Q: The target is a DsrE family protein from a Nitrospirota bacterium, with this sequence: MSKTIAILLSTTPYSFENTHTAAKIAEAALSKGHEVTIFASGDGVHNFTKGQKAKGIPNASDVFSKLIEKGLSVELCGTCLVFRGIKEDTQLDGANPSTLKKLFEITKKSDVFINLGI

The starting nanobody is: QVQLVESGGRLVQTGGSLRLSCAASGDGAESIPRGWFRQAPGKEREFVAAIWVNEPHKYYADSVAGRFTISRDNAKNTVALQMNSLKPEDTAIYYCAAMWGVSASVAGIYWGQGTQVTVSS

Predicted starting complex, target first:
């Protein structure tokens, strides 16, 4: 049976394992036919910025771009983006500015909610 | 488990003010975003306001922006909703909400019992 999975991601790429954990959960769940949404808040919004140049480790933006192509939904806390000076045109295609209201709605509708934060 | 207790709902005249309070307790309550929803008779529960835990960000429904202020006291683990310039359409049961979650586990939204706000003409 298909499930709806919501993941709250609030940590930066490369400094915490949460990015890797979120990507692995999303990849596995999508492959099993589940619906997956990642909501990025706080520093987590940095996971979805274009142009990252990671050497010797997986590039977070490339990983999530591929997952978006596989059906991953991505919601970005809009005020978190503004607070960090992150412009809309620097975000991955398919990553949508969003709100805390939407996070509550996503969580309310989800079968599983996973908080990957500090 | 997260437990939420609302207080402060009363009858008030149009143009008046009220302050609602929501105390939270339980494991992880301090790390969870909080919000206020309301439900008027015959309507669906609707979003009113929310506040992050580690960010100074606040969100408001368009219908209350500029009139309502959400605030958080992390030391007392309480969230408040200051409601000014009240209108009859603000009449509703107001619910405190906490987004329940622990790292890598199943969670949902916890709701308080609700507190009635009635704004008379």
């Amino acid at each position: 049976m298909s499930k709806t999975i919501a993941i709250l991601l609030s940590t930066t790429p490369y400094s915490f394992e949460n990015t890797h954990t979120a990507a692995k959960i999303a990849e596995a769940a999508l492959s099993k036919g589940h619906e997956v949404t990642i909501f990025a808040s706080g520093d987590g919004v940095h996971n979805f910025t274009k142009g990252q140049k990671a050497k010797g480790i997986p590039n977070a933006s490339d990983v999530f771009s591929k997952l978006i192509e596989k059906g991953l939904s991505v919601e970005l806390c809009g005020t978190c983006l503004v607070f960090r000076g992150i412009k809309e045109d620097t975000q991955l295609d398919g990553a949508n500015p969003s709100t805390l209201k939407k996070l509550f709605e996503i969580t309310k509708k989800s079968d599983v909610f996973i908080n990957l934060g500090i | 488990q997260v437990q939420l207790v609302e207080s402060g709902g009363r009858l008030v005249q149009t143009g008046g003010s009220l302050r609602l309070s929501c105390a939270a307790s339980g494991d992880g309550a301090e790390s969870i975003p909080r919000g206020w929803f309301r439900q008027a008779p015959g309507k669906e529960r609707e979003f009113v306001a929310a506040i992050w835990v580690n960010e100074p960000h606040k969100y408001y429904a368009d219908s209350v922006a500029g009139r309502f202020t959400i605030s958080r006291d992390n030391a007392k683990n309480t969230v408040a909703l200051q409601m000014n310039s009240l209108k009859p359409e603000d009449t509703a049961i107001y619910y405190c909400a906490a987004m329940w979650g622990v790292s890598a586990s199943v969670a949902g939204i916890y709701w308080g019992q609700g507190t009635q706000v009635t704004v008379s003409s």

A: The structures and binding effects that follow, however plausible, are computed and have not been measured.

Q: Round one is E55S, numbering sequentially along each chain. The binder's Glu55, in CDR2, forms a salt bridge with the target's Arg84. What happens with serine?

A: Predicted affinity decreases sharply, and the model no longer places the binder with confidence. Serine is short and uncharged, so the likely cost is the lost charge pairing with Arg84.

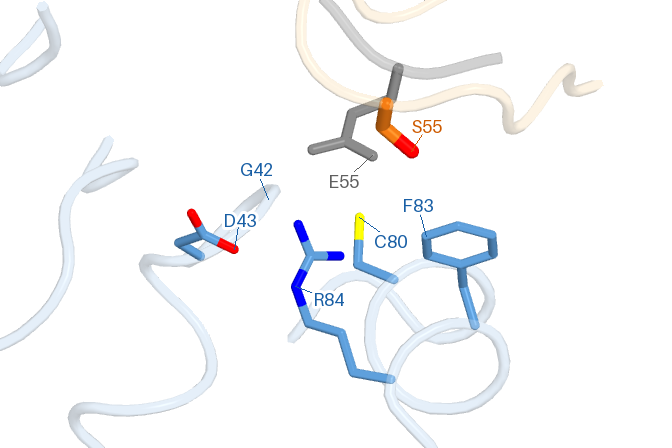
E55S beside target Gly42, Asp43, Cys80, Phe83 and Arg84, with the old side chain gray, the new one orange and the target's residues blue. The close-ups each come from a single predicted structure, whose polar contacts are dashed; some don't hold up in repeat predictions, and the text doesn't count them.

Q: Next comes P33D/I109P. Pro33 in CDR1 rests on target Leu100, while Ile109 in CDR3 contacts target Phe104, Thr107 and Lys108.

A: The pair ranks far lower, with no reliable pose. Aspartate brings a charge to a nonpolar contact, and proline constrains the CDR3 backbone. Either could be responsible.

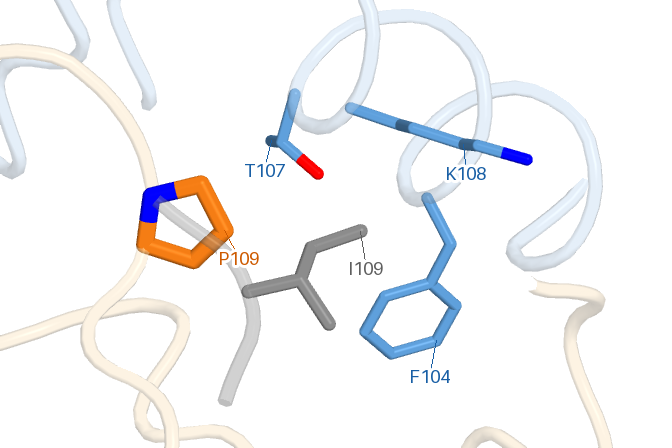
I109P with target Phe104, Thr107 and Lys108.

Q: What about H57F/M99I? His57 in CDR2 lies against target Thr79, Cys80 and Phe83, and Met99 in CDR3 against target Leu103, Phe104, Thr107 and Phe113.

A: Predicted affinity increases, making this the incumbent, the best design so far and the base for further mutations. Phe57 keeps all the histidine's partners, and Ile99 keeps the methionine's except Thr107. Phenylalanine is less polar than histidine and isoleucine less flexible than methionine. Both may suit these largely hydrophobic patches, but their contributions cannot be separated.

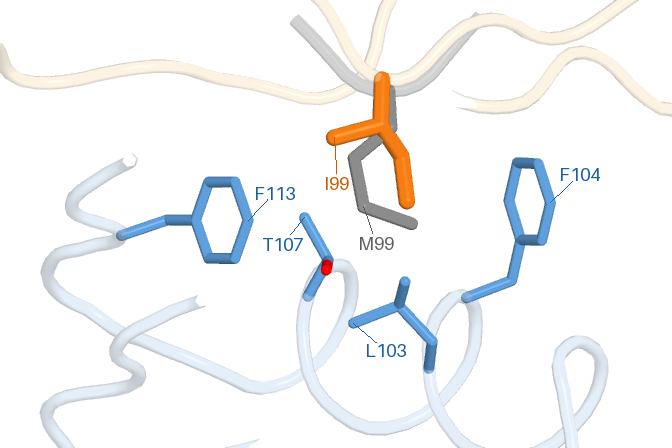
M99I among target Leu103, Phe104, Thr107 and Phe113.

Q: A50V changes a CDR2 alanine that touches target Leu100. How does valine fare?

A: By the model, it is much less likely to bind, and no dependable complex emerges. Valine adds two methyl groups close to the backbone, probably more than this spot can hold.

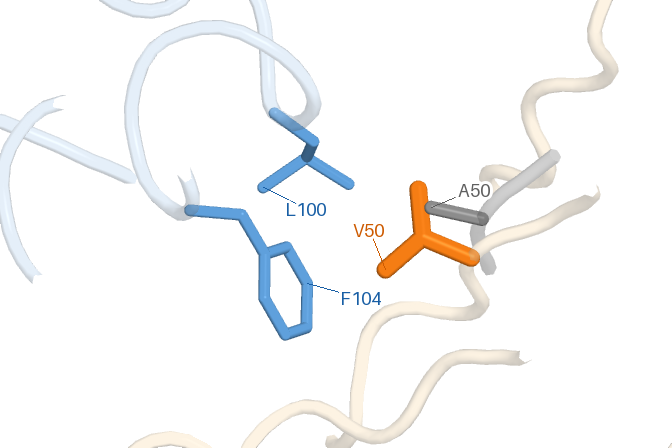
A50V next to target Leu100 and Phe104.

Q: And A97F? Ala97, at the base of CDR3, sits against the target's Phe104.

A: It ranks far below the incumbent, and the binder's placement becomes uncertain. Aromatic rings can pack well together, but the space between this position and Phe104 seems too tight for a large side chain.

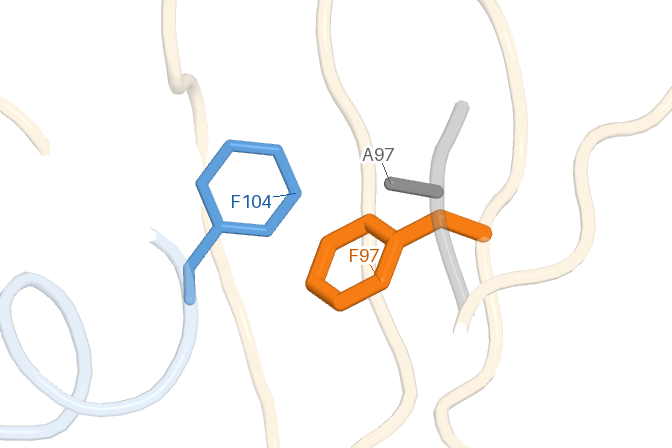
A97F facing target Phe104.

Q: The next round is S105G. Ser105 in CDR3 makes a backbone-to-backbone hydrogen bond with target Asn115.

A: Predicted affinity is essentially unchanged, so the incumbent stays. Glycine makes the same bond, which needs no side chain, although the binder's Pro56 loses touch with target Phe83. The serine hydroxyl apparently contributes little.

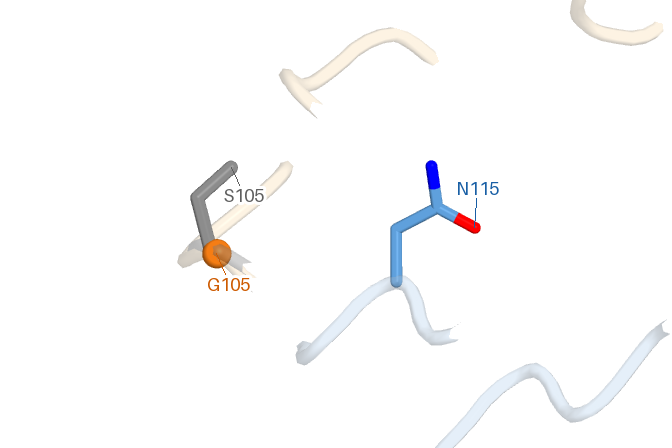
S105G alongside target Asn115.

Q: R34L replaces a CDR1 arginine that only grazes target Phe104. What does the model say?

A: The variant is much less likely to bind, by the model, and has no trustworthy pose. So faint a contact does not explain that. Arg34 may help support the nanobody's own loops, though this is conjecture.

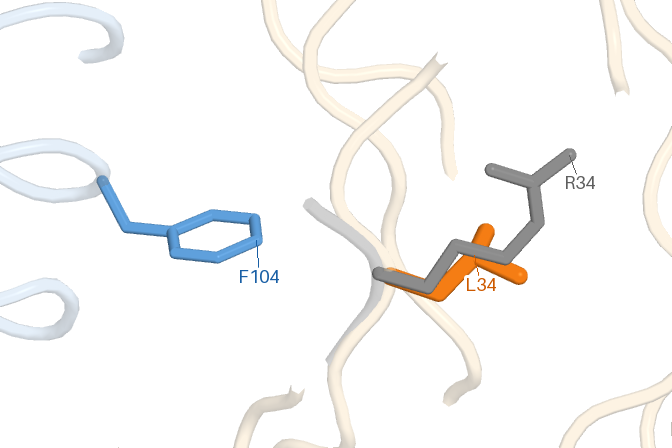
R34L near target Phe104.

Q: Then there is I109L. In the incumbent, Ile109 leans on target Phe104 and Thr107.

A: This ranks higher and becomes the incumbent. Leu109 stays on Phe104 and reaches Lys108 in place of Thr107. Leucine is just as hydrophobic but branches farther from the backbone, which may fit this face of the target helix better.

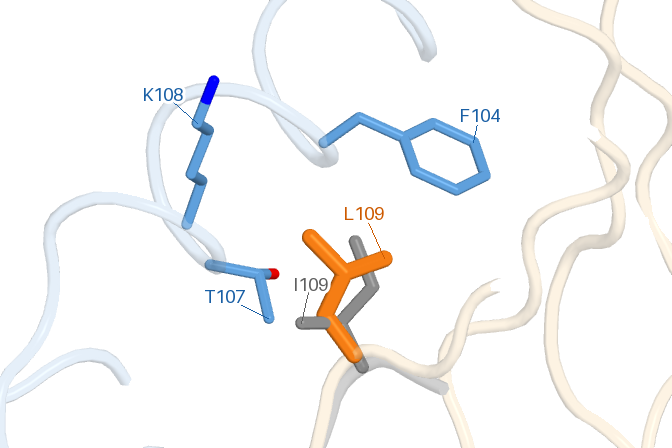
I109L against target Phe104, Thr107 and Lys108.

Q: How about G101Q? Gly101 in CDR3 hydrogen-bonds to target Asn115 through its backbone.

A: Predicted affinity decreases, and the mutation is not kept. Gln101 both hydrogen-bonds to Asn115 and packs against it, but its neighbors lose out. The binder's Ser103 gives up its hydrogen bond and packing with target Gly117, and its Ala104 loses a backbone bond to Asn115. Glycine probably permits a loop shape that serves several contacts at once.

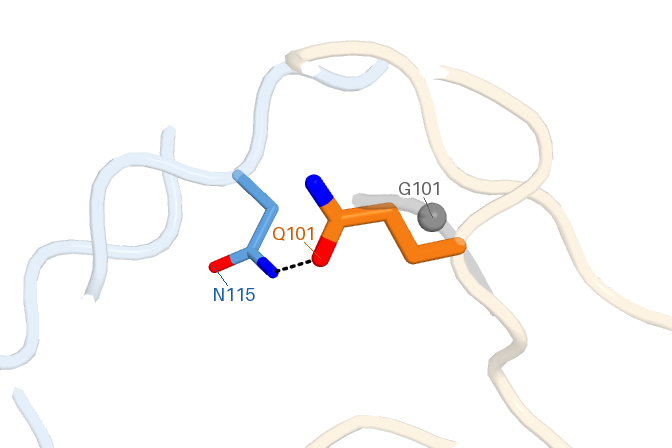
G101Q with target Asn115.

Q: P33A takes the ring out of a CDR1 residue that now contacts target Leu100 and Phe104. What follows?

A: By the model, this design is more likely to bind, and it takes over as incumbent. Ala33 retains both partners. The binder's Ile32 gains target Leu8 and Asn115, and its Glu55 gains Gly42, while Ile99 loses a contact with Thr107 that it has in the previous incumbent. A small nonpolar residue without proline's constraint may let CDR1 settle closer.

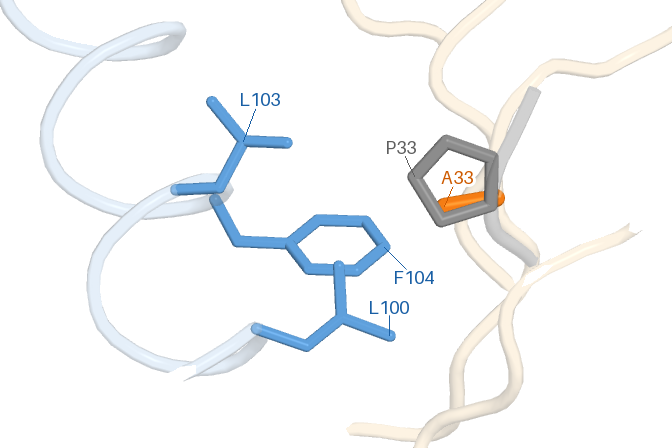
P33A beside target Leu100, Leu103 and Phe104.

Q: Next is F57L/S105L. Phe57 covers target Thr79, Cys80 and Phe83, and Ser105 has its backbone bond to target Asn115.

A: Predicted affinity increases, and both mutations carry forward. Each leucine keeps its predecessor's contacts. Elsewhere, the binder's Trp52 gains target Leu8, Tyr59 gains Lys101 and Ile99 recovers Thr107. Meanwhile Ala33 leaves Leu100, and Tyr59 loses its hydrogen bond and packing with Thr79. The interface may be seating a little differently, but neither mutation can be credited alone.

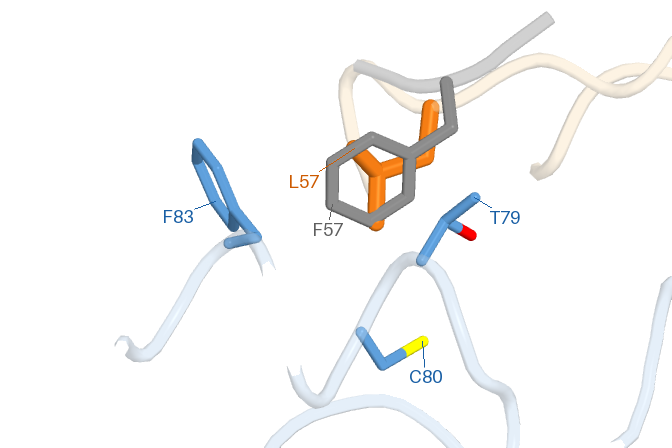
F57L against target Thr79, Cys80 and Phe83.

Q: A97I returns to the binder alanine that meets target Phe104. What does isoleucine do there?

A: It ranks far lower. Ile97 still touches Phe104 and the binder's Leu109 picks up Thr107, but Trp52 loses target Leu8. The contacts hardly account for so large a drop. Together with the phenylalanine result, it suggests that position 97 has little room for bulk.

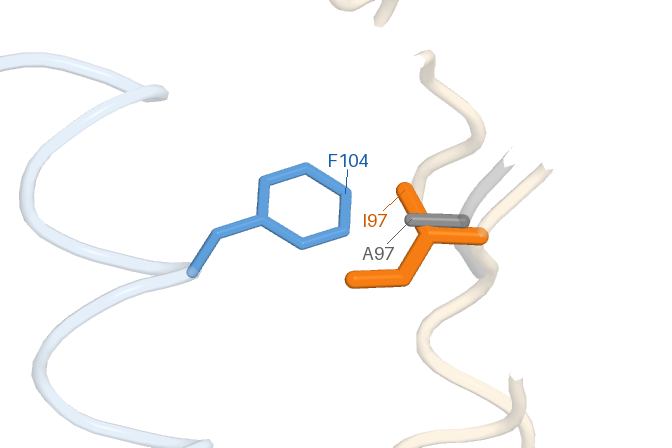
A97I next to target Phe104.

Q: Consider W52M/L109D. Trp52 in CDR2 spans target Leu8, Phe39, Ser41, Cys77, Leu100 and Leu103, while Leu109 contacts Phe104 and Lys108.

A: Predicted affinity decreases steeply. Met52 holds only Leu100, and Asp109 only Lys108, without a salt bridge. The binder's Leu57 trades Cys80 for Cys77 and Leu100, and Ile32 gains Phe113, but Glu55 loses Gly42 and Pro56 loses Phe83. Methionine probably underfills the tryptophan's pocket, and aspartate is a poor partner for Phe104. How the damage divides between them is unknown.

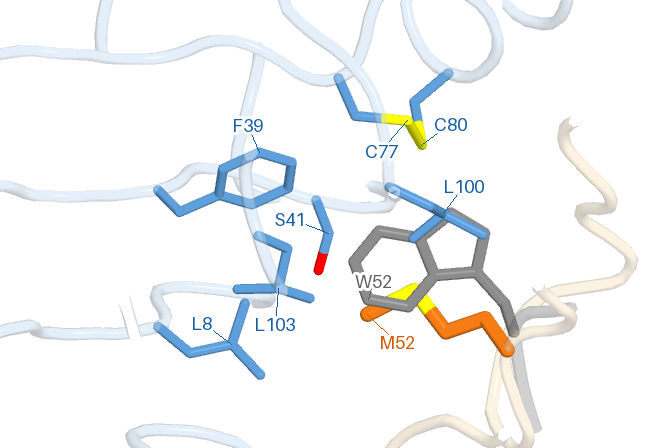
W52M amid target Leu8, Phe39, Ser41, Cys77, Cys80, Leu100 and Leu103.

Q: What of L57R, where the binder's leucine sits on target Thr79, Cys80 and Phe83?

A: The model finds it much less likely to bind. Arg57 keeps only Phe83, and the binder's Trp52, Glu55 and Pro56 lose Leu8, Gly42 and Phe83 respectively. A long, positively charged side chain probably fits badly on this patch, especially with the target's Arg84 nearby.

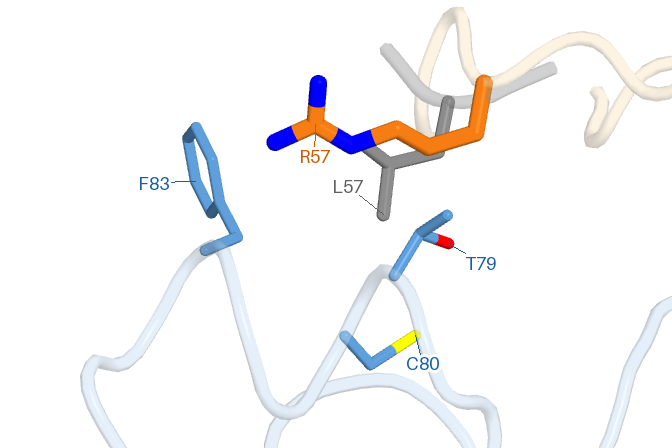
L57R with target Thr79, Cys80 and Phe83.

Q: Now A33V/L57E. The incumbent's Ala33 touches target Phe104, and its Leu57 touches Thr79, Cys80 and Phe83.

A: The combination ranks lower. Val33 adds Leu100, and Glu57 keeps the leucine's partners while forming a salt bridge with Arg84, though the binder's Ala50 loses Phe104. Stripping water from the glutamate may cost more than the bridge returns, or valine may crowd its surroundings. This round cannot distinguish the two.

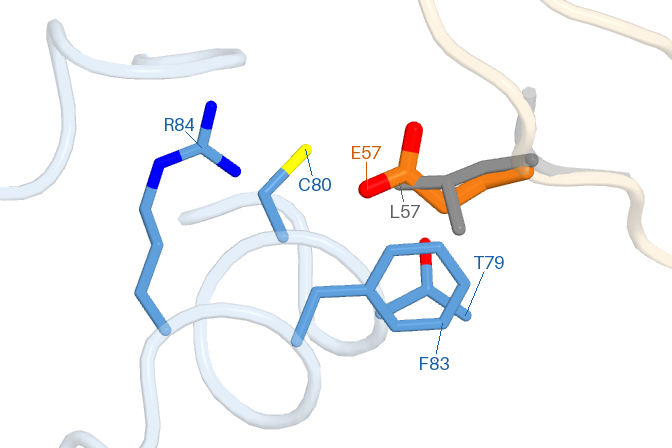
L57E beside target Thr79, Cys80, Phe83 and Arg84.

Q: And P56I/L57Y? Pro56 in CDR2 rests on target Phe83, which Leu57 also contacts along with Thr79 and Cys80.

A: Predicted affinity decreases, leaving the incumbent in place. Tyr57 preserves those contacts and adds a hydrogen bond to Arg84, but Ile56 has no stable hold on the target. Losing proline's packing and its constraint on the loop is a plausible cause, although the tyrosine may contribute too.

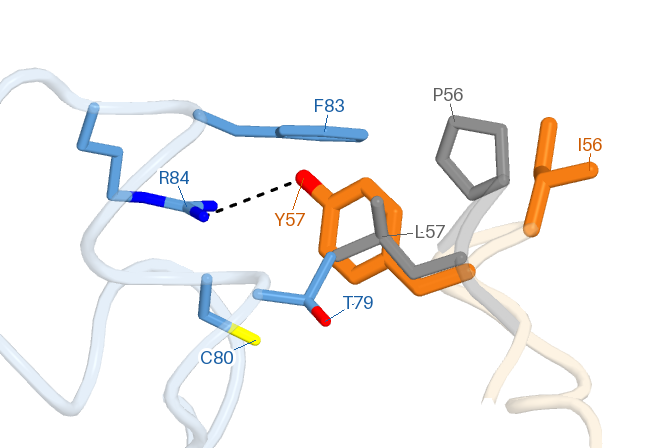
L57Y and P56I with target Thr79, Cys80, Phe83 and Arg84.

Q: Which design comes out best overall?

A: The incumbent from round eleven, which carries P33A/H57L/M99I/S105L/I109L relative to the start. It ranks far higher than the starting nanobody, and its modelled interface is confident. Its sequence is: QVQLVESGGRLVQTGGSLRLSCAASGDGAESIARGWFRQAPGKEREFVAAIWVNEPLKYYADSVAGRFTISRDNAKNTVALQMNSLKPEDTAIYYCAAIWGVSALVAGLYWGQGTQVTVSS

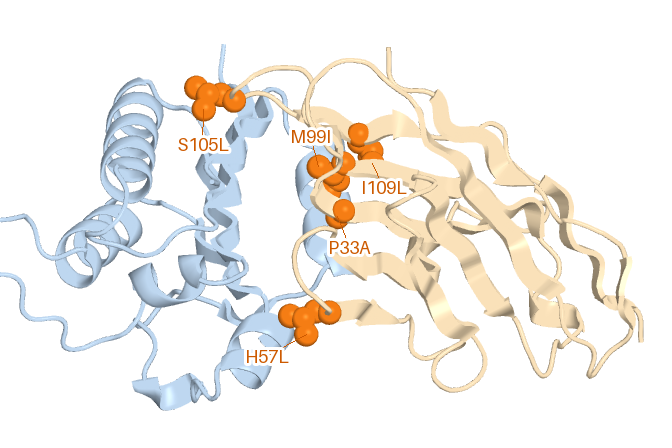
The whole final complex, with the target pale blue, the binder pale orange and the side chains that differ from the start as orange spheres.

Q: What does this target want from a binder?

A: The predictions favor close nonpolar packing around the target helix bearing Leu100, Leu103 and Phe104. The binder's Ile99, Leu109 and framework Phe37 gather at Phe104, along with small alanines at 33, 50 and 97. Framework Phe47 and CDR2's Tyr59 meet target Lys101, while the broad ring of Trp52 reaches from the helix to Leu8, Phe39, Ser41 and Cys77.

On the neighboring helix, the model favors an uncharged, hydrophobic residue such as leucine at binder position 57, with Pro56 on target Phe83 and the acidic Glu55 paired with Arg84. CDR3 makes backbone hydrogen bonds to target Phe113 and Asn115, where loop shape seems to matter most: glycine is preferred at binder position 101, while 105 tolerates different side chains.

The predictions argue against enlarging the binder's Ala50 or Ala97, removing the charge at 55, putting arginine at 57 or swapping Arg34 for leucine. Less certainly, because these changes come in pairs, they also discourage shrinking Trp52, replacing Pro56, placing acids at 33, 57 or 109, and putting proline at 109. An added hydrogen bond or salt bridge does not by itself mean higher predicted affinity, so it is best judged alongside the packing around it.